The target is an HTH merR-type domain-containing protein from Bacillota, and the sequence shown may be one domain of it. MerR-type proteins are typically DNA-binding regulators of transcription. The binder is a small helical protein of 91 residues.

The target's sequence: MTIKEVSKKYGISTDTLRYYERIGLFPRIKRTASGIRNFDEEACEWIVFIKCMRDCDIQIAPLTQYVALSFEKGTERQRLDILKEQRARLVRQRDELDATLERLNKKVQHYEDVLNAQG

The starting binder's sequence: GEEKEYTEAQREEAFYILDKFMDNLDEKFSPEEAEAAKNILRKLREFIKNNPNISEDQADEFLDAVLGFDPDLLDAVAEVILKVLAILRSQ

This is the structural model for those sequences.
Amino acid sequence: MTIKEVSKKYGISTDTLRYYERIGLFPRIKRTASGIRNFDEEACEWIVFIKCMRDCDIQIAPLTQYVALSFEKGTERQRLDILKEQRARLVRQRDELDATLERLNKKVQHYEDVLNAQG
Amino acid sequence: GEEKEYTEAQREEAFYILDKFMDNLDEKFSPEEAEAAKNILRKLREFIKNNPNISEDQADEFLDAVLGFDPDLLDAVAEVILKVLAILRSQ
């Protein structure tokens, strides 16, 4: 598949796809004799994985490290630790959002009480 | 291929996104990090103001400028640049 076909199929801009390849977020894409990117089945599987991780807000730098390690033997522990740290980061973000929501709920309740006392 | 000229509406939306993001940087990042990010985003803003389109090579150059940032800043700044590029380079 060409980069334009991949972009259309997976909903990822060509600018994003070039950026991800350049920073090593997925493996170097094979080129035709004329220099055009040819995304084979393996490349598309990587793109689906990376899109899923980015949609889950996994950070680019840790994910790049994960991808690099996936091509080295015996790195399962290191890759697991990257994913665990990203999970822990997401849990902290969830907890921060919950705290913010609780503060907002108290403000909403305050104004509901004010309006009820007036009526 | 040939870069399509962006419309005034696309330019204005890009400016709104960039300006809003830059206004909030000091709340999330150190003064040094925020200023480094703003320098890149101001250059992008000025480029958009003074040019009728942005090429693939120019888009790649702006994205490459953020590669030295810490992970949280990198994600935030790369994301806003990619969002702006999606608006300006929609085909």

The site on the target is mostly helical. One part holds D15, T16, R18, Y19, R22 and I23; the other holds R54, I60 and A61, with Q59 in a loop beside them. It therefore offers an acid (D15), three arginines and some nonpolar or aromatic surface. The binder meets it with its helices 3 and 4. From helix 3, binder E56, D60 and D64 form salt bridges with target arginines, while L63 and L67 lie against target Y19. From helix 4, binder D75 reaches target R54, A78 touches Y19, L82 covers D15 and T16, and R89 pairs with D15.

All structures and binding effects described here are computed, not measured, and only experiments could confirm them. Each design below is compared with the reference, the best design up to that point.

Will D75A let the binder engage the target more strongly?

No, about as strongly, by prediction. In the reference, binder D75 on helix 4 forms a salt bridge with target R54, hydrogen-bonds to the backbone of I60 and rests against Q59. A75 keeps no steady contact with the target. The contacts alone don't explain why so visible a loss costs so little; perhaps the aspartate's polar contacts add little on balance. The reference keeps D75.

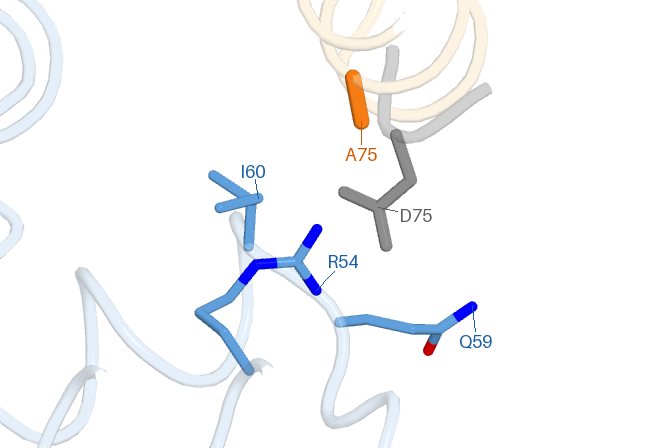
Close-up of D75A with target residues R54, Q59 and I60; the old side chain is gray, the new one orange and the target's residues blue. In every panel, a dashed line is a polar contact in that particular model; the text goes by what most predictions agree on, which may be fewer bonds.

Predict the outcome of D60E/L63A on complex formation with the target.

Complex formation is predicted to be disfavoured. Both positions are on binder helix 3. D60 forms salt bridges with target R18 and R22, and E60, also an acid, keeps both. L63 lies against target Y19; A63 still touches that tyrosine, and its backbone hydrogen-bonds to it. The smaller alanine probably offers Y19 less nonpolar surface, but the two mutations come together, so neither can be blamed alone. The reference is unchanged.

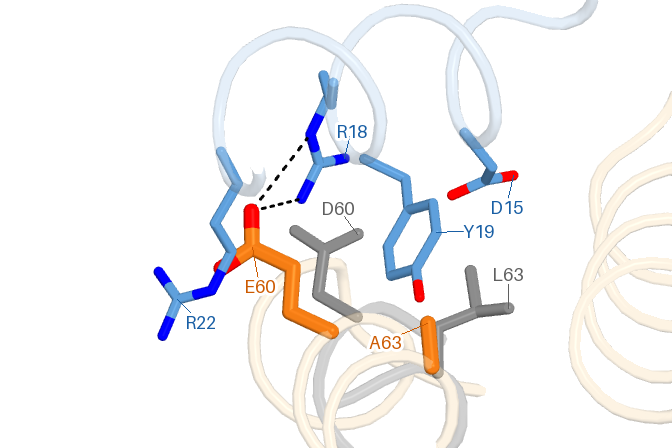
Close-up of D60E/L63A with target residues D15, R18, Y19 and R22.

Is E56D/A86E a gain-of-affinity substitution?

Yes, affinity is predicted to improve. Binder E56, on helix 3, contacts target R18 and forms a salt bridge with it. D56 retains both interactions, though its negative charge now sits close to target D15. On helix 4, position 86 has no steady contact with the target as either alanine or glutamate. The contacts don't account for the gain, and nothing here separates the two mutations. Both D56 and E86 enter the reference.

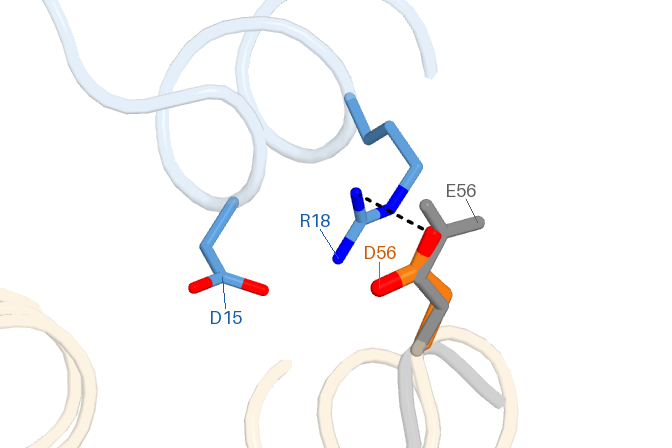
Close-up of E56D with target residues D15 and R18.

After L67F/D75Y, how well does this binder bind?

Probably less well than before. On helix 3, L67 touches target Y19 and I23; F67 touches R22 and I23 instead. On helix 4, D75 gives up its salt bridge with target R54 and its hydrogen bond to the I60 backbone, while Y75 lies against I60 and A61. Elsewhere, binder D72 loses a hydrogen bond to target Q59. The new aromatic contacts perhaps don't repay the lost polar ones, though the pair can't be split. Neither mutation is kept.

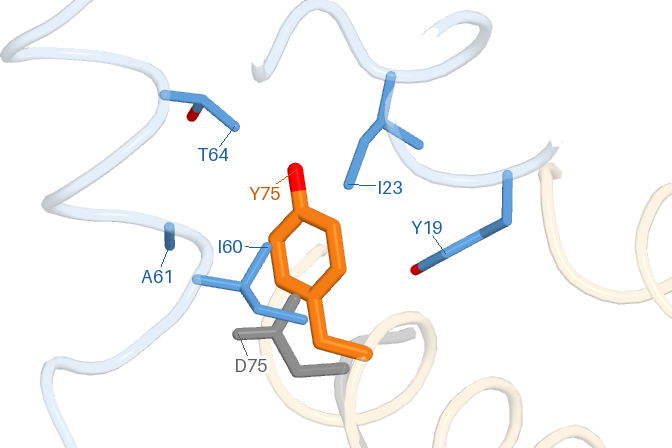
Close-up of D75Y, with the old binder laid onto the new pose, and target residues Y19, I23, I60, A61 and T64.

Will L74I/L82R let the binder engage the target more strongly?

No, far less strongly, by prediction. Both leucines are on binder helix 4: L74 lies against target I60, and L82 against D15 and T16. With the mutations, the computed complex is too uncertain for any new contacts to be read. A charged arginine is probably a poor stand-in for a nonpolar leucine at 82, even with acidic D15 nearby, but L74I may contribute. The reference keeps both leucines.

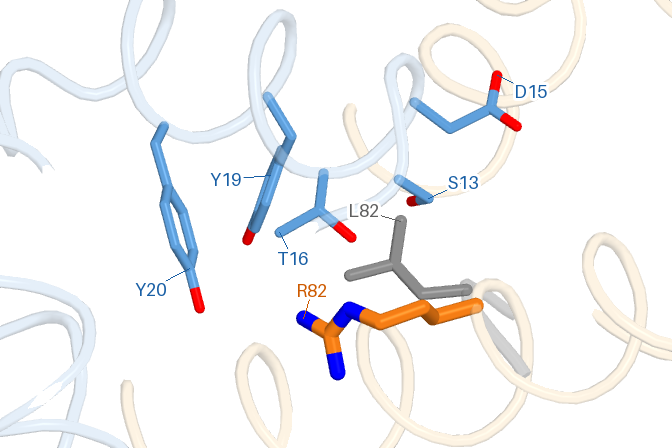
Close-up of L82R, with the variant laid onto the earlier design's pose, and target residues S13, D15, T16, Y19 and Y20.

Predict the outcome of L85R on complex formation with the target.

Complex formation is predicted to be disfavoured. Binder L85, on helix 4, lies against target D15. R85 stays in contact with D15 and adds a salt bridge to it, while L67 on helix 3 loses its contact with target I23. On paper the new ion pair looks like a gain, so the contacts at position 85 don't explain the result. One possibility is that this spot favours a nonpolar side chain over a charged one. L85 remains in the reference.

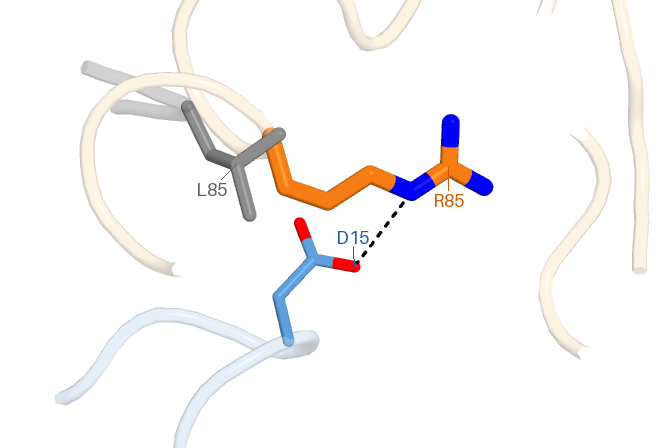
Close-up of L85R with target residue D15.

Is L82M/L85K a gain-of-affinity substitution?

No, it is predicted to reduce affinity, and by a wide margin. Both positions are on binder helix 4. In the reference, L82 lies against target D15 and T16, and L85 against D15. No reliable placement is predicted for the changed binder, so what M82 and K85 would touch is unknown. Methionine is still nonpolar, whereas lysine puts a charge where leucine was; that may matter, but the shares can't be assigned. The reference stands.

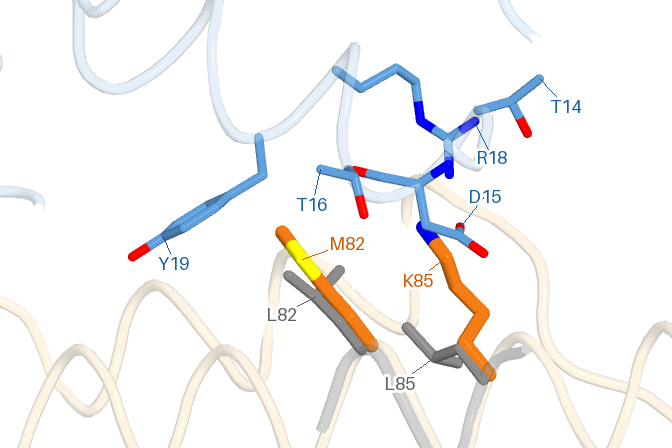
Close-up of L82M/L85K, with the variant laid onto the earlier design's pose, and target residues T14, D15, T16, R18 and Y19.

After L82H, how well does this binder bind?

Probably much less well than before. Here position 82 on binder helix 4 changes alone. The leucine's contacts with target D15 and T16 are replaced by nothing that can be read, because the complex is no longer predicted with confidence. Histidine is more polar than leucine, and the likely cost is the nonpolar contact that L82 supplies. The reference retains L82.

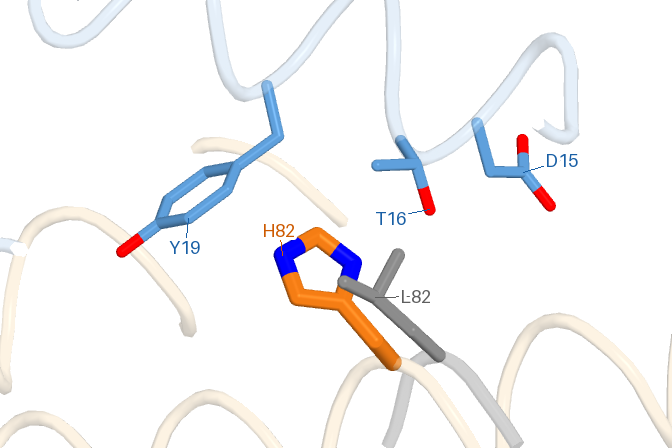
Close-up of L82H with target residues D15, T16 and Y19.

Will L82Q let the binder engage the target more strongly?

No, less strongly, by prediction. This time a complex can still be read. In place of the leucine's contact with target D15 and T16, Q82 only grazes T16, Y19 and Y20. Binder L63, on helix 3, gains a contact with D15, which evidently doesn't make up the difference. Glutamine is uncharged but polar, so the result fits the idea that position 82 needs nonpolar surface. L82 stays.

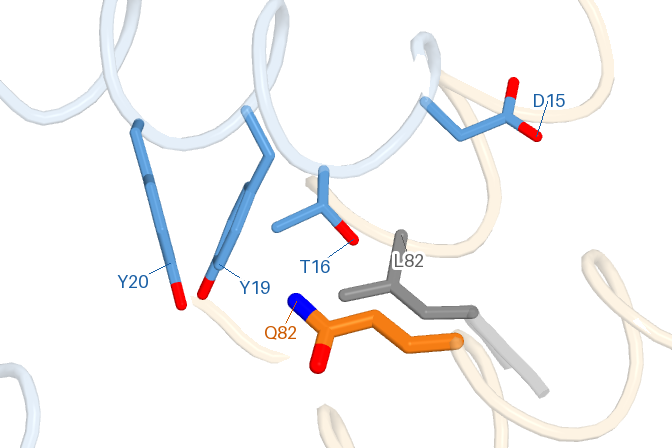
Close-up of L82Q with target residues D15, T16, Y19 and Y20.

Predict the outcome of A78S/L82H on complex formation with the target.

Complex formation is predicted to be strongly disfavoured. On binder helix 4, A78 touches target Y19, and L82, one turn along, touches D15 and T16. The changed design has no dependable predicted arrangement, so no contacts can be given for S78 or H82. L82H has a similarly large predicted cost when made alone, which may be enough to explain this result; the effect of A78S remains hidden. The reference keeps A78 and L82.

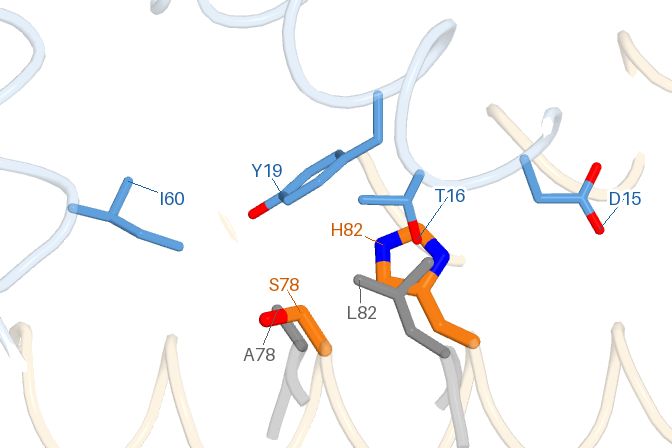
Close-up of L82H/A78S with target residues D15, T16, Y19 and I60.

Is R89W a gain-of-affinity substitution?

No, it is predicted to reduce affinity, and greatly. Binder R89, near the end of helix 4, lies against target D15 and forms a salt bridge with it, although its positive charge is also close to target R18. With W89, the model no longer settles on a trustworthy complex. Tryptophan is large and aromatic but carries no charge, so it can't replace the ion pair with D15, and this is a plausible reason for the loss. R89 remains.

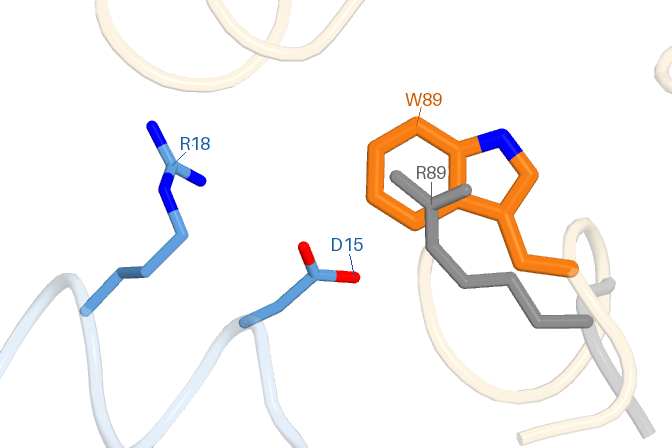
Close-up of R89W with target residues D15 and R18.

After I40V/D75E, how well does this binder bind?

Probably better than before. Position 40, on binder helix 2, has no steady contact with the target before or after. On helix 4, E75 preserves what D75 does best: the salt bridge with target R54 and the hydrogen bond to the backbone of I60. It exchanges the contact with Q59 for one with I60. Glutamate is the longer acid, which may help it reach I60 while keeping its charge near R54. Still, I40V could contribute too. The reference now carries V40 and E75.

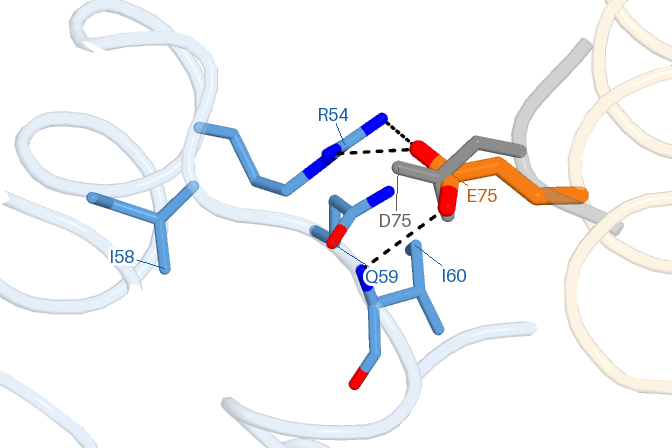
Close-up of D75E with target residues R54, I58, Q59 and I60.

Will D56T/D60S let the binder engage the target more strongly?

No, far less strongly, by prediction. In the reference, D56 and D60 on binder helix 3 both contact target R18 and form salt bridges with it, despite also lying near acidic D15. T56 still touches R18 but has no charge to pair with it, and S60 merely brushes R22. Losing two negative charges beside an arginine is the likely cost, and it appears to outweigh any relief from repulsion by D15. How the loss divides between the two positions is unknown. Both aspartates stay.

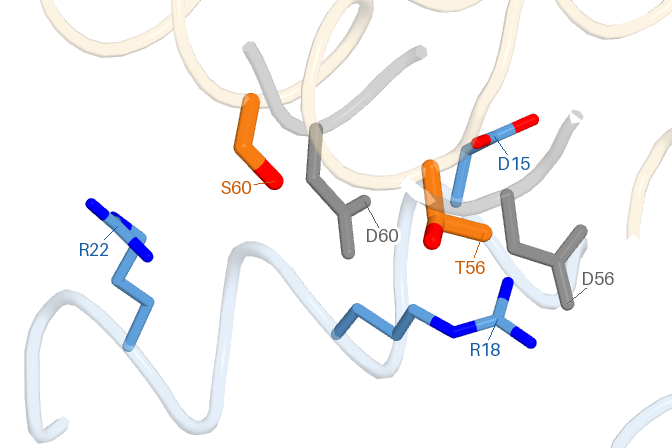
Close-up of D56T/D60S with target residues D15, R18 and R22.

Predict the outcome of E79D/L82F on complex formation with the target.

Complex formation is predicted to be disfavoured. Binder E79, on helix 4, forms a salt bridge with target R54; D79, an acid with a shorter side chain, has no steady contact. L82 touches target D15, T16 and Y19, and F82 keeps only T16 and Y19. Around them, E75 loses its contact with I60, and A78 loses Y19. The missing ion pair is a reasonable suspect, but the bulkier phenylalanine may share the blame. Neither mutation is carried forward.

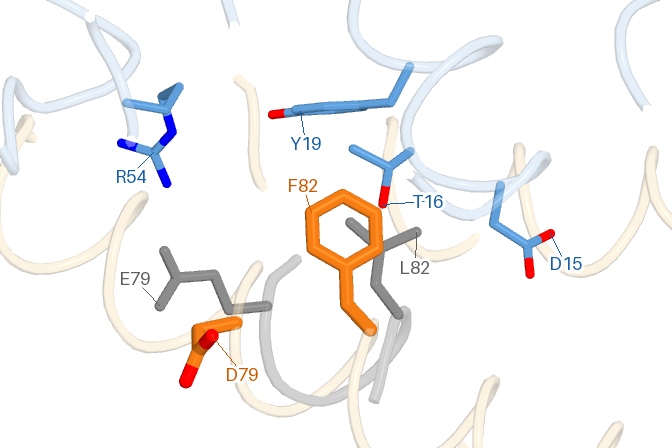
Close-up of L82F/E79D with target residues D15, T16, Y19 and R54.

Is L85Q a gain-of-affinity substitution?

No, it is predicted to reduce affinity. L85, on binder helix 4, lies against target D15, and so does Q85. The contact listed is the same before and after, so it doesn't explain the drop. Glutamine is polar where leucine is not, and, as with L85R, the position may simply favour a nonpolar side chain. The reference keeps L85.

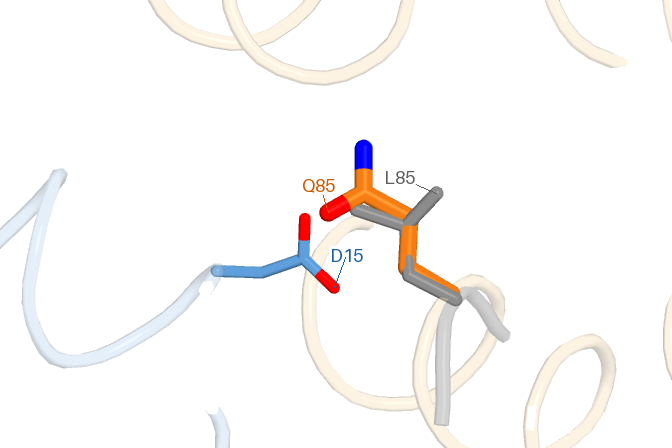
Close-up of L85Q with target residue D15.

After L67I/R89E, how well does this binder bind?

Probably less well than before. L67, on binder helix 3, touches target Y19 and I23 only lightly in the current reference; I67 has fuller contact with R22 and I23. On helix 4, R89 gives up its salt bridge with target D15, and E89 places a negative charge near that acid instead. Swapping attraction for likely repulsion is a plausible cause, though L67I is not tested separately. L67 and R89 both remain.

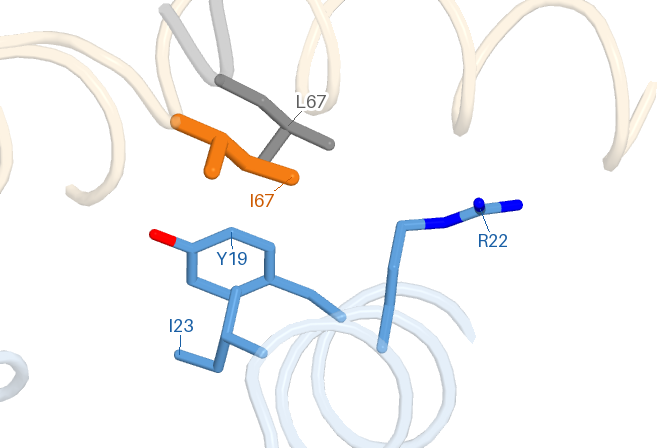
Close-up of L67I with target residues Y19, R22 and I23.

Will E75K let the binder engage the target more strongly?

No, far less strongly, by prediction. E75, on binder helix 4, forms a salt bridge with target R54, hydrogen-bonds to the backbone of I60 and touches that isoleucine. K75 loses all of these and brings a positive charge close to R54. Binder D64 gains a contact with target R22, but this doesn't rescue the design. With only one mutation present, repulsion between like charges is the natural inference. E75 stays.

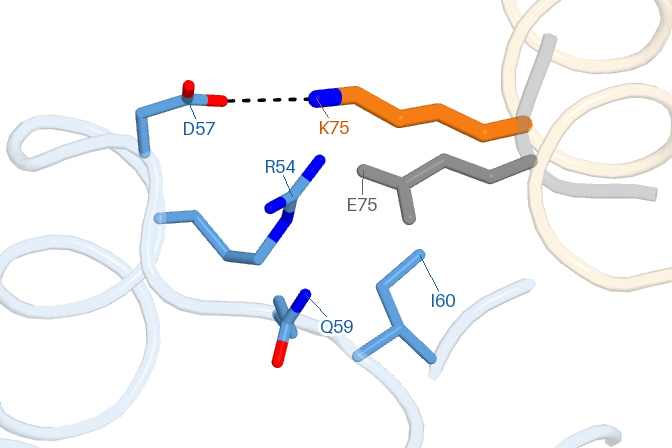
Close-up of E75K with target residues R54, D57, Q59 and I60.

Predict the outcome of E79R/L82F on complex formation with the target.

Complex formation is predicted to be disfavoured. Binder E79 pairs with target R54, whereas R79 sits near R54 with the same charge, though it forms a salt bridge with target D57. As before, F82 retains the leucine's contacts with target T16 and Y19 but not with D15, and contacts from E75 to I60 and from A78 to Y19 disappear. The new pair with D57 perhaps fails to offset the repulsion at R54; L82F is again a possible contributor. The reference is unchanged.

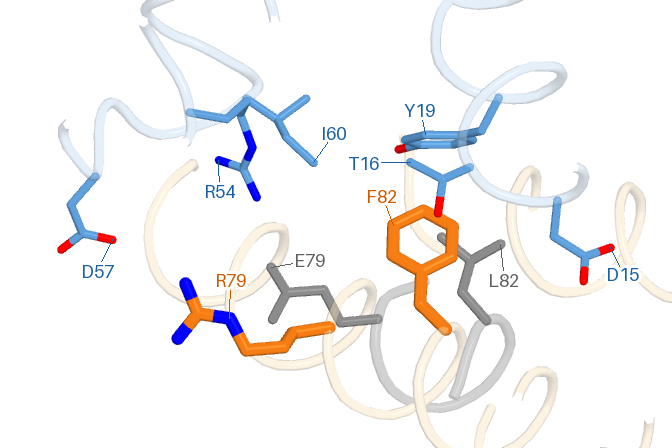
Close-up of L82F/E79R with target residues D15, T16, Y19, R54, D57 and I60.

Is L74Q a gain-of-affinity substitution?

Yes, affinity is predicted to improve. L74, on binder helix 4, has only a slight contact with target Y19 in the reference. Q74 forms a hydrogen bond to that tyrosine. Nearby, L82 loses its contact with Y19 but still covers D15 and T16. Glutamine can hydrogen-bond where leucine cannot, which probably explains the gain, since this mutation is made alone. Q74 joins the reference.

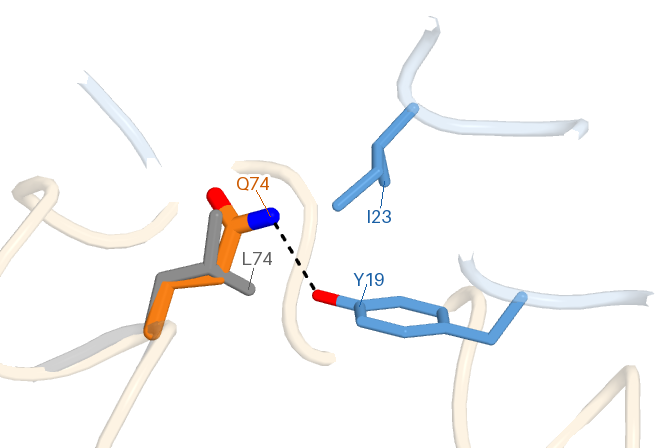
Close-up of L74Q with target residues Y19 and I23.

The overall best is this last reference, which carries I40V, E56D, L74Q, D75E and A86E. It is predicted to bind far better than the starting design, and its modelled interface is confident.

The final binder's sequence: GEEKEYTEAQREEAFYILDKFMDNLDEKFSPEEAEAAKNVLRKLREFIKNNPNISDDQADEFLDAVLGFDPDLQEAVAEVILKVLEILRSQ

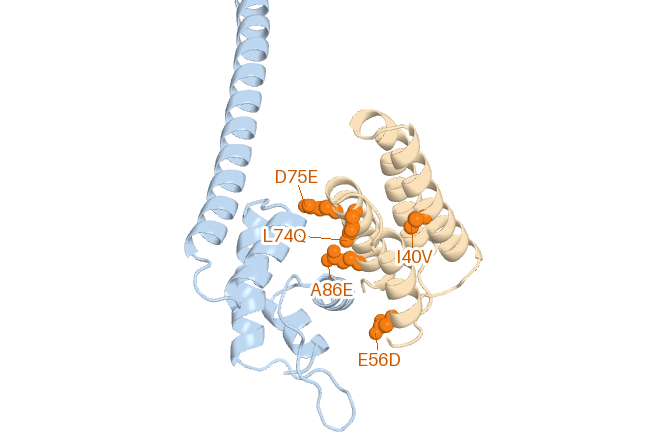
The whole final complex, with the target pale blue, the binder pale orange and the side chains that differ from the start shown as orange spheres.

What does this target want from a binder? The predictions favour matching its charges. Acids at binder positions 56 and 60 suit target R18, and replacing both with uncharged residues is costly. Position 75 faces target R54: glutamate looks best, alanine is tolerated in place of the original aspartate, and lysine is strongly disfavoured. Glutamate at 79 also pairs with R54, though its replacements are seen only alongside L82F. At position 89, arginine suits target D15; tryptophan is a poor substitute, and glutamate probably is too.

Between these charges, the predictions favour leucine at 82 against target D15 and T16. Histidine and glutamine each do worse there alone, and no other replacement tried helps in combination. Leucine at 85 is also preferred, even over an arginine that pairs with D15. Leucine at 63 and alanine at 78 rest against target Y19, but their own importance isn't isolated. At 74, glutamine's hydrogen bond to Y19 is favoured over leucine.

The things to avoid are positive charge near R54, loss of the acids facing R18, and polar side chains at 82 or 85. A new contact isn't enough by itself: several designs gain one and are still predicted to bind less well.